# Editing a nanobody against Nocardia methionine–tRNA ligase

The target was methionine–tRNA ligase from Nocardia, the enzyme that attaches methionine to its tRNA; the sequence used may represent only one domain. The site combined several loops with short stretches of strand.

Target sequence: MIEIDDFTKIDIRVGTVVECTEIAGSHSILRLTVDFGDGVSRTVLSGLKKLYSPADLLGYSFAFIVNLRPRVMMGQESQGMMLTIESDPPALLPVSPEIAPGSRLL

Starting nanobody (VHH): QVQLQESGGGLVQAGGSLRLSCAASGSVFNIIRMGWYRQAPGKEREFVAAIRSDGSTRYADSVKGRFTISRDNAKNTVYLQMNSLKPEDTAVYYCAVLILDWFNEYYWGQGTQVTVSS

Backbone model:
């Protein structure tokens, strides 16, 4: 069980994927450049390579945790985490294109 | 990174049994889900069975009652016991794992061929 104060520590925002590339030597990771509507893009690394292509992600909006401590993998820094659905296989959770990037999830 | 090693495939007559194994090695801490998929020639890869770290299981309707998934958490190994095999079970079987971490990495194995003759 957690308290509401624990939940309020998590900053979840809508972001639009504006770039999606592969990382050389990685069999699992896609490198996303995500726009949060503030003029600053963030790099997010996500383990979606075996499930989804750039065409499934580029130009679409999703929910991201944006206040995780940055983490480096294969020389690339990740500045957030995309939220997905734990299903068989994992599924994307798209946000309507009408919702502005940077919108907070509650 | 995680490496997956599948084994146990082969040729079997209809009504027979096979047991598939898949061992995960490398950065295998926090594997929250292990499972099996299969792909027959000319068809899309389809879900077969999954098992979570808490032991809960899920099966495709086409294999319920015939296939049993299990895992050995100490060995990071998932098993698929396939009984009462039918020719339509013929496919390449792929192991898959989901790691819960900053990247939520999803890995497929290389696949092992299962062929069921009539």
């Amino acid at each position: 069980m957690i308290e509401i104060d624990d939940f309020t520590k998590i900053d979840i925002r809508v972001g639009t994927v504006v770039e999606c590339t592969e990382i050389a030597g990685s069999h699992s990771i896609l490198r996303l450049t995500v726009d949060f509507g503030d003029g600053v893009s963030r790099t997010v690394l996500s383990g979606l390579k075996k499930l989804y292509s750039p065409a499934d992600l580029l130009g679409y909006s999703f929910a991201f945790i944006v206040n995780l401590r940055p983490r480096v993998m294969m020389g690339q820094e990740s500045q957030g985490m995309m939220l997905t659905i734990e299903s068989d296989p994992p599924a994307l959770l798209p946000v309507s294109p009408e919702i502005a990037p940077g919108s907070r999830l509650l | 990174q995680v490496q997956l090693q599948e084994s146990g495939g082969g040729l079997v007559q209809a009504g027979g049994s096979l047991r598939l194994s898949c061992a995960a090695s490398g950065s295998v801490f926090n594997i929250i889900r292990m499972g099996w998929y299969r792909q027959a020639p000319g068809k899309e890869r389809e879900f077969v069975a999954a098992i979570r770290s808490d032991g809960s299981t899920r099966y495709a309707d086409s294999v319920k009652g015939r296939f049993t998934i299990s895992r050995d958490n100490a060995k990071n190994t998932v098993y698929l016991q396939m009984n009462s095999l039918k020719p339509e079970d013929t496919a390449v079987y792929y192991c898959a794992v989901l790691i819960l971490d900053w990247f939520n990495e999803y890995y497929w194995g290389q696949g092992t061929q299962v062929t069921v003759s009539s």

All structures and binding outcomes here were computed predictions, not measurements. Residues are numbered sequentially along each chain, not by an antibody scheme.

At the start, the binder's Arg33, Arg52 and Arg58, from its binding loops CDR1 and CDR2, formed salt bridges to an acidic patch made by target Glu86 and Asp88. The third loop, CDR3, lay across a more hydrophobic surface, where binder Phe103 and Tyr106 made backbone hydrogen bonds with target Gly47. Each variant was made from, and compared with, the best binder so far, called the parent sequence.

Variant 1. Glu105Gln, in CDR3, was predicted to weaken binding. The glutamate had hydrogen-bonded to target Ser28 and rested against Ser28 and Ile29, whereas the neutral glutamine kept only the Ile29 contact. Some packing against target Pro89 and Pro90 also disappeared, so the cost may have extended beyond the edited position.

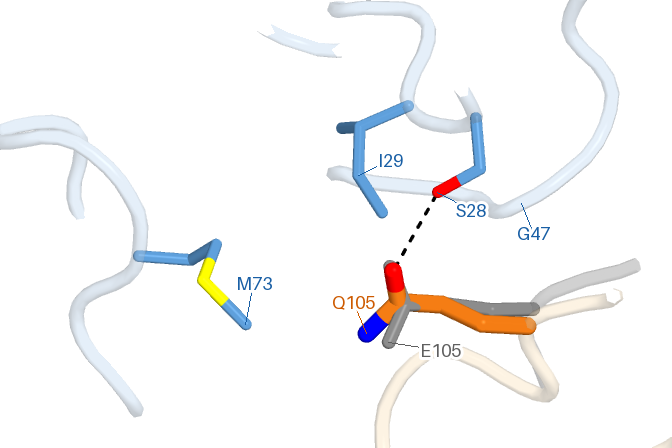
Glu105Gln, with the old side chain gray, the new one orange, and target Ser28, Ile29, Gly47 and Met73 blue. Here and below, any dashes link polar atoms that lie close in one sampled model; only those that persist from model to model count as bonds in the text.

Variant 2. Trp102Gly, also in CDR3, gave a predicted loss. The tryptophan had lain against target Arg71, while glycine, having no side chain, only grazed target Leu68 and Met81. Binder Tyr106 also drew away from target Leu51 and Pro89, suggesting that this version of the loop sat less well without the large ring.

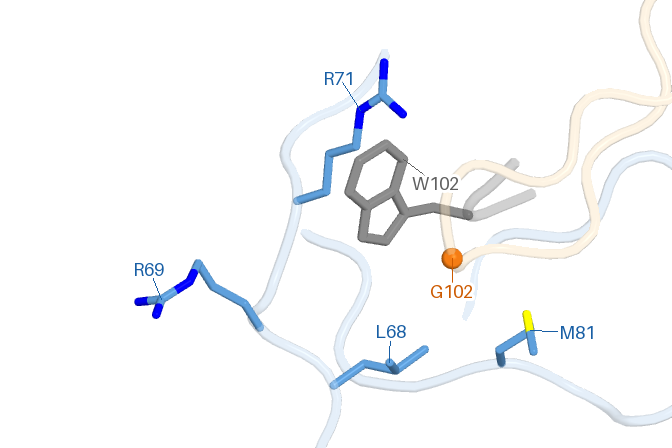
Trp102Gly beside target Leu68, Arg69, Arg71 and Met81.

Variant 3. Arg58Trp/Phe103Leu/Glu105Asp/Tyr107Phe, spanning CDR2 and CDR3, was expected to be a weaker binder. Leucine preserved the contacts of Phe103, but Trp58 gave up the salt bridge to target Asp88. The shorter Asp105 lost the hydrogen bond to target Ser28, which Phe107 scarcely reached. No single edit could be blamed, and the starting design remained the parent sequence.

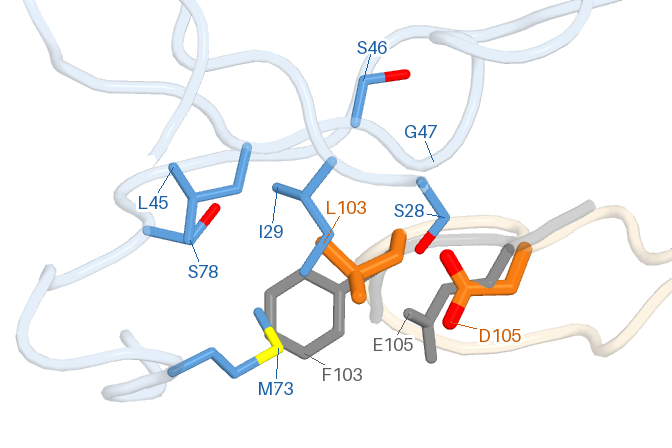
Phe103Leu and Glu105Asp near target Ser28, Ile29, Leu45, Gly47 and Met73.

Variant 4. Ser53Asn/Asp101Asn/Glu105Gln/Tyr107Asp was predicted to bind more tightly, and all four edits were carried forward. In CDR3, position 107 exchanged packing against target Ser28 for a salt bridge with target Lys50, and Gln105 this time kept the Ser28 hydrogen bond. Position 53 in CDR2 still had no lasting contact, and position 101 still only brushed target Met81. The new charge pair was a plausible contributor, though this variant did not isolate it.

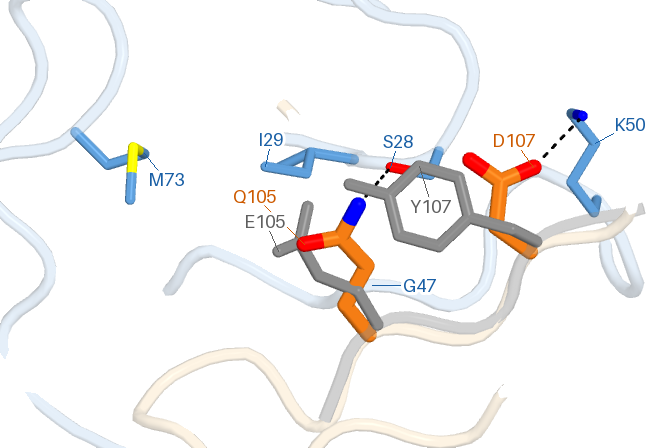
Glu105Gln and Tyr107Asp with target Ser28, Ile29 and Lys50.

Variant 5. Asn104Ile, in CDR3, left predicted binding about the same and was not kept. The asparagine had leaned on target Met81. Isoleucine instead made a backbone hydrogen bond to target Gly47 as binder Phe103 lost its own, and binder Leu100 took up contact with Met81. These exchanges may have roughly cancelled.

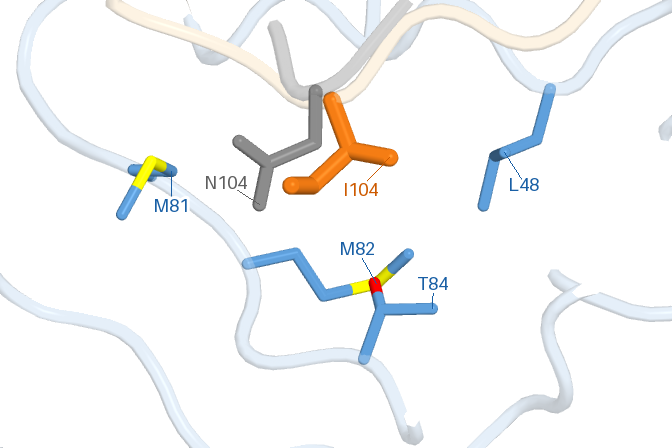
Asn104Ile among target Leu48, Met81, Met82 and Thr84.

Variant 6. Trp102Gly, tried on the new parent sequence, was predicted to strengthen binding and was adopted. It removed packing against target Leu68 and Arg71 and a hydrogen bond to the Arg69 backbone. In return, binder Asn101 gained a backbone hydrogen bond to target Arg71, and Phe103 shifted from target Ile29 and Ser46 onto Arg71 and Ser78. Glycine's flexibility may have let the loop resettle. Given the opposite result in variant 2, the benefit apparently depended on the edits from variant 4.

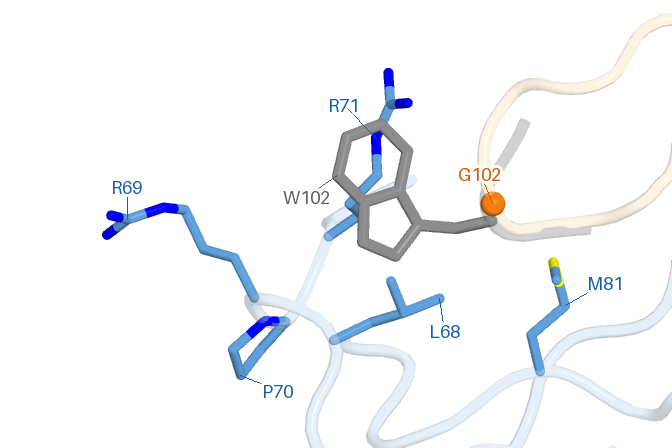
Trp102Gly with target Leu68, Arg69, Pro70, Arg71 and Met81.

Variant 7. Gly102Ile/Gln105Glu/Tyr106Phe/Asp107Tyr, all in CDR3, made little difference to predicted binding, so the parent sequence stayed. Ile102 nestled against target Leu68, Arg71, Gly80 and Met81, Glu105 extended its packing to target Gly47 and Met73, and Phe106 kept the tyrosine's contacts. Tyr107 hydrogen-bonded to target Ser28 but surrendered the Lys50 salt bridge, so gains and losses may have offset each other.

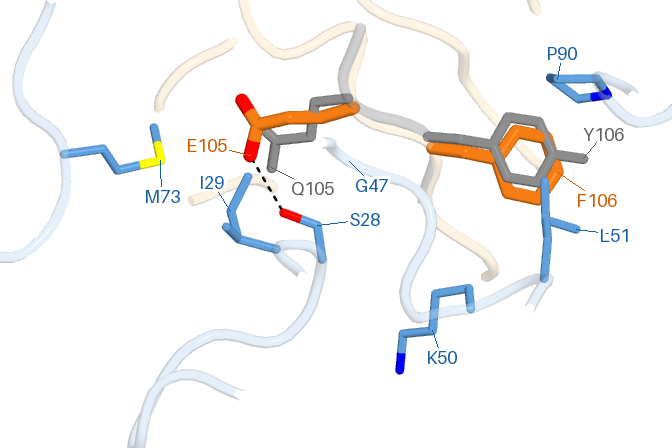
Tyr106Phe and Gln105Glu near target Ser28, Ile29, Gly47, Leu51 and Pro90.

Variant 8. With Asn104Phe, the nanobody was predicted to bind more weakly. In this parent sequence, the asparagine touched target Met81 and hydrogen-bonded to the Met82 backbone. Phenylalanine replaced those contacts with packing against target Leu48 and Pro90 and a backbone bond to Gly47, while binder Asn101 lost its bond to target Arg71. The added hydrophobic contact apparently did not repay the lost polar ones.

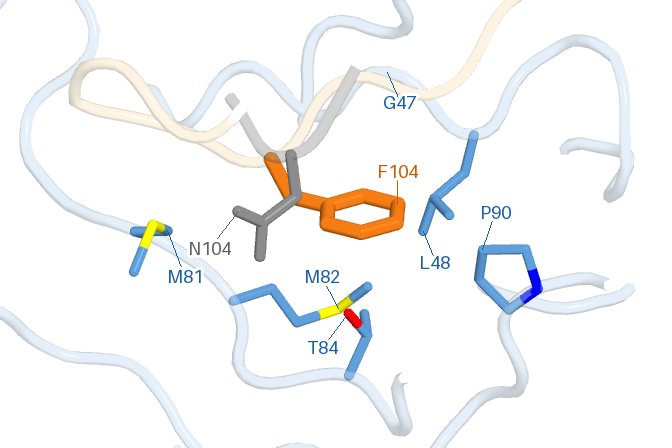
Asn104Phe with target Gly47, Leu48, Met81, Met82 and Pro90.

Variant 9. Arg52Tyr, in CDR2, brought a large predicted loss. Tyrosine still lay against target Glu86 and added a hydrogen bond to Asp88, but an uncharged ring could not replace the arginine's salt bridge with Glu86. Binder Arg33 lost its bridge to Glu86 too, probably leaving that carboxylate poorly compensated.

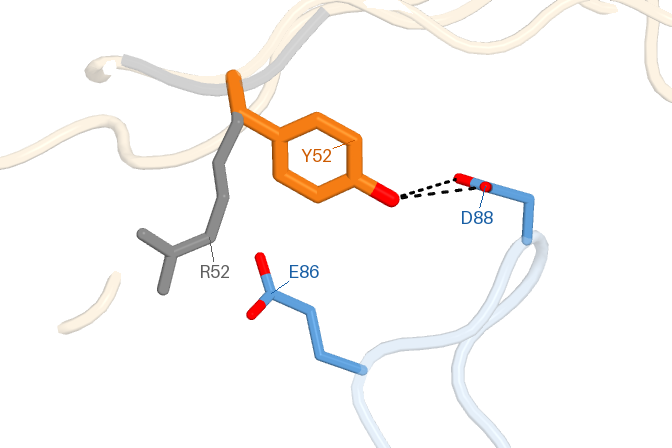
Arg52Tyr beside target Glu86 and Asp88.

Variant 10. Tyr106Gln was expected to be a much weaker binder. The backbone hydrogen bond with target Gly47 and the contact with Leu51 survived, but packing against target Pro89 and Pro90 vanished. Aromatic rings stack well against proline, and a flexible, polar glutamine was probably a poor substitute on this nonpolar surface.

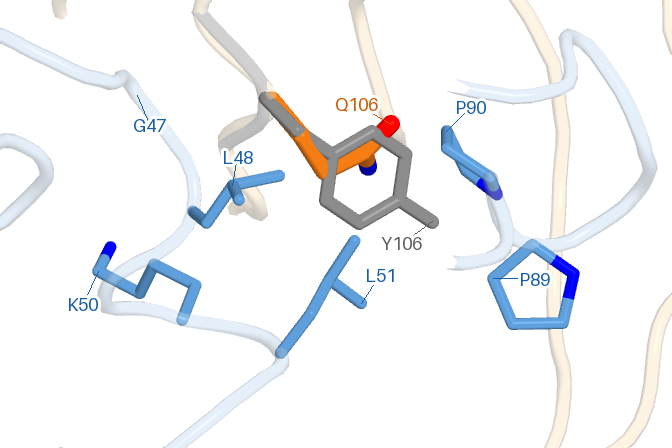
Tyr106Gln near target Gly47, Leu51, Pro89 and Pro90.

Variant 11. Asp107Tyr on its own was predicted to weaken binding sharply. The salt bridge to target Lys50 gave way to glancing contact with target Ser28 and Met73, and binder Gln105 lost its hydrogen bond to Ser28. This reversal supported the value of the aspartate and suggested that the accompanying edits in variant 7 had compensated for its removal.

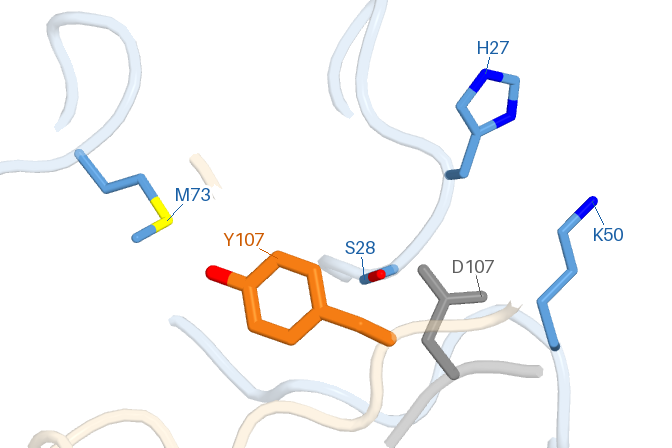
Asp107Tyr with target His27, Ser28, Lys50 and Met73.

Variant 12. A predicted loss followed Asn104Pro. Proline stayed against target Met81 but, lacking a hydrogen-bond donor, could not bond to the Met82 backbone as asparagine had. It made a backbone bond with target Gly47, while binder Phe103 lost both its Gly47 bond and its packing against target Arg71. The rigid ring may have unsettled its neighbor.

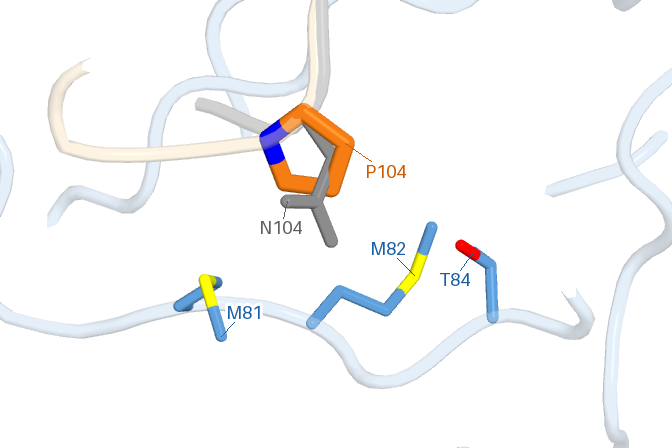
Asn104Pro beside target Met81, Met82 and Thr84.

Variant 13. The Arg52Ile variant was predicted to bind far more weakly. Arginine had both packed against target Glu86 and paired with its charge, whereas the short, branched isoleucine hardly reached it. Binder Arg33 kept its salt bridges this time, which pointed to the contacts of Arg52 itself as important.

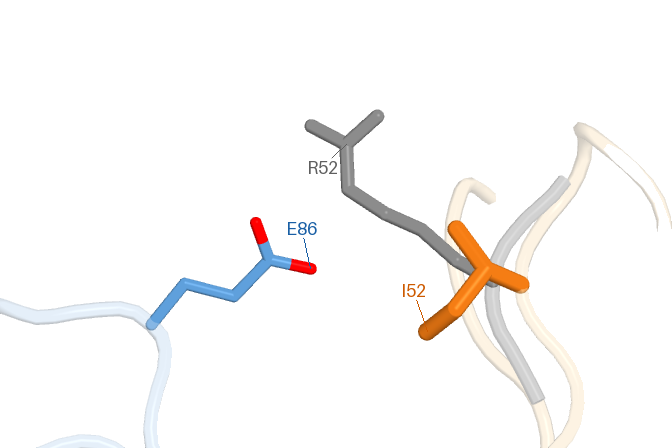
Arg52Ile with target Glu86.

Variant 14. Arg33Lys, in CDR1, left predicted binding essentially unchanged and was not adopted. Lysine reproduced the packing against target Glu86 and the salt bridges with Glu86 and Asp88, although binder Leu98 lost touch with target Pro90. Either long, positively charged side chain seemed to serve here.

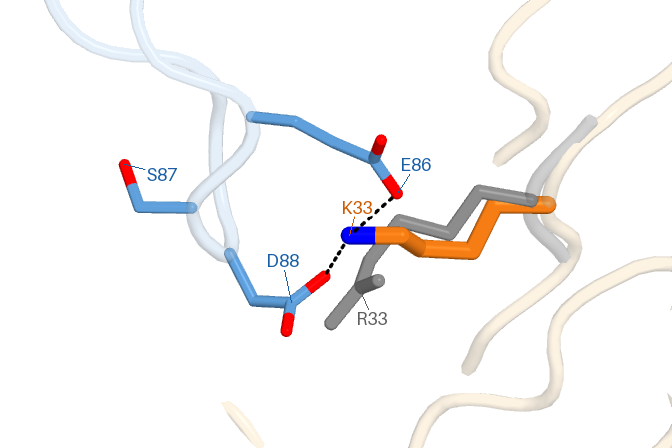
Arg33Lys near target Glu86, Ser87 and Asp88.

Variant 15. Arg52Lys/Gly102Ser/Phe103Trp/Asp107Phe produced a large predicted loss. Despite its charge, Lys52 made no salt bridge with target Glu86, and Phe107 forfeited the bridge with target Lys50. Ser102, like glycine, only skimmed the surface. The bulkier Trp103 lost contact with target Leu45, and neither it nor binder Tyr106 retained a backbone bond to target Gly47. With so much disturbed, the loss could not be assigned to one edit.

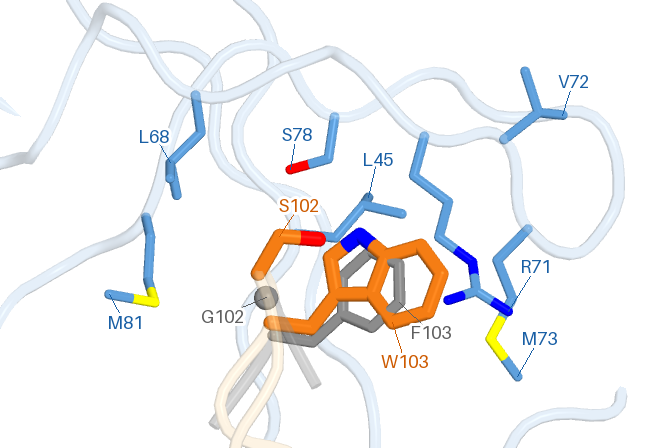
Phe103Trp and Gly102Ser among target Leu45, Leu68, Arg71, Met73 and Ser78.

Variant 16. Tyr106Phe alone was expected to be a stronger binder and became the parent sequence. Without the hydroxyl, the residue kept its backbone bond to target Gly47 and its packing against Leu51 and Pro90, though not Pro89. Binder Gln105 gained contact with Gly47. A less polar ring may have suited this surface, but the contacts did not clearly explain the gain.

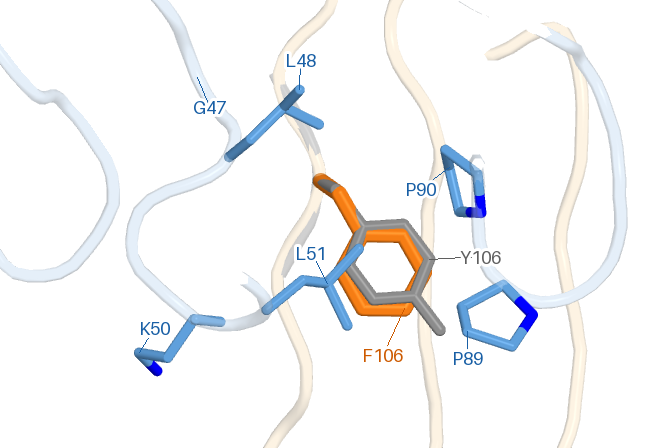
Tyr106Phe with target Gly47, Leu51, Pro89 and Pro90.

Variant 17. Arg52Tyr, repeated on this parent sequence, was again predicted to weaken binding greatly. Tyrosine hydrogen-bonded to target Asp88, but positions 52 and 33 of the binder both lost their packing and salt bridges with target Glu86. As in variant 9, a neutral hydrogen bond seemed unable to replace those charge pairs.

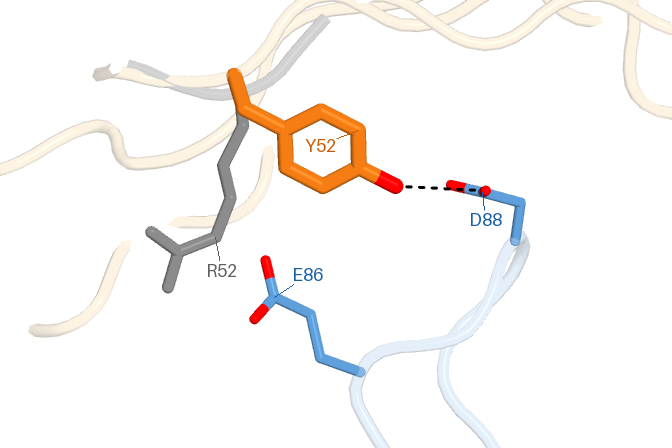
Arg52Tyr near target Glu86 and Asp88.

The best design overall was variant 16, carrying Ser53Asn/Asp101Asn/Trp102Gly/Glu105Gln/Tyr106Phe/Tyr107Asp. It was predicted to bind far more tightly than the starting nanobody, and its interface was modeled with confidence.

Final sequence: QVQLQESGGGLVQAGGSLRLSCAASGSVFNIIRMGWYRQAPGKEREFVAAIRNDGSTRYADSVKGRFTISRDNAKNTVYLQMNSLKPEDTAVYYCAVLILNGFNQFDWGQGTQVTVSS

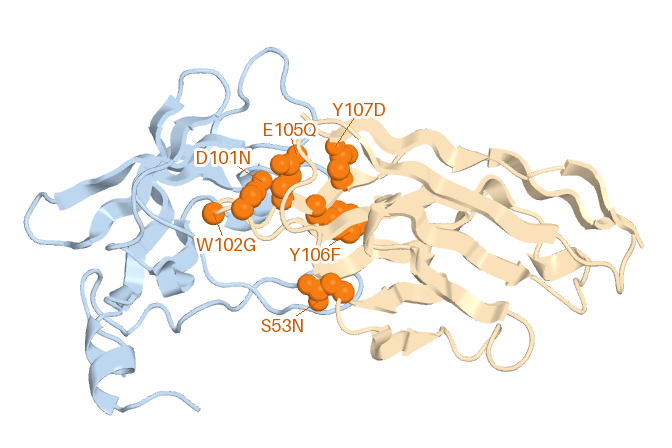
The whole final complex, with the target pale blue, the binder pale orange and side chains that differ from the start as orange spheres.

Against this target, the predictions favored matched charges around a closely fitted CDR3. Target Glu86 and Asp88 called for arginine at binder position 52 and either arginine or lysine at 33. Binder Arg58 also paired with Asp88, though it was never edited alone, and framework Tyr37 and Phe47 packed alongside. Target Lys50 was best met by aspartate at 107.

Within CDR3, the predictions favored an aromatic ring at 106, preferably phenylalanine, against target Leu51 and Pro90. Binder Phe103 covered target Leu45, Arg71 and Met73, and both phenylalanines made backbone bonds with target Gly47. No replacement improved on binder Asn104, which bonded to the backbone of target Met82. Glycine at 102 helped only after other edits, and glutamine at 105 was carried forward only in combination, so neither was a general preference.

The changes to avoid, according to the predictions, were replacing binder Arg52, removing the charge at 107 without compensation, exchanging the ring at 106 for a flexible polar side chain, and placing phenylalanine or proline at 104.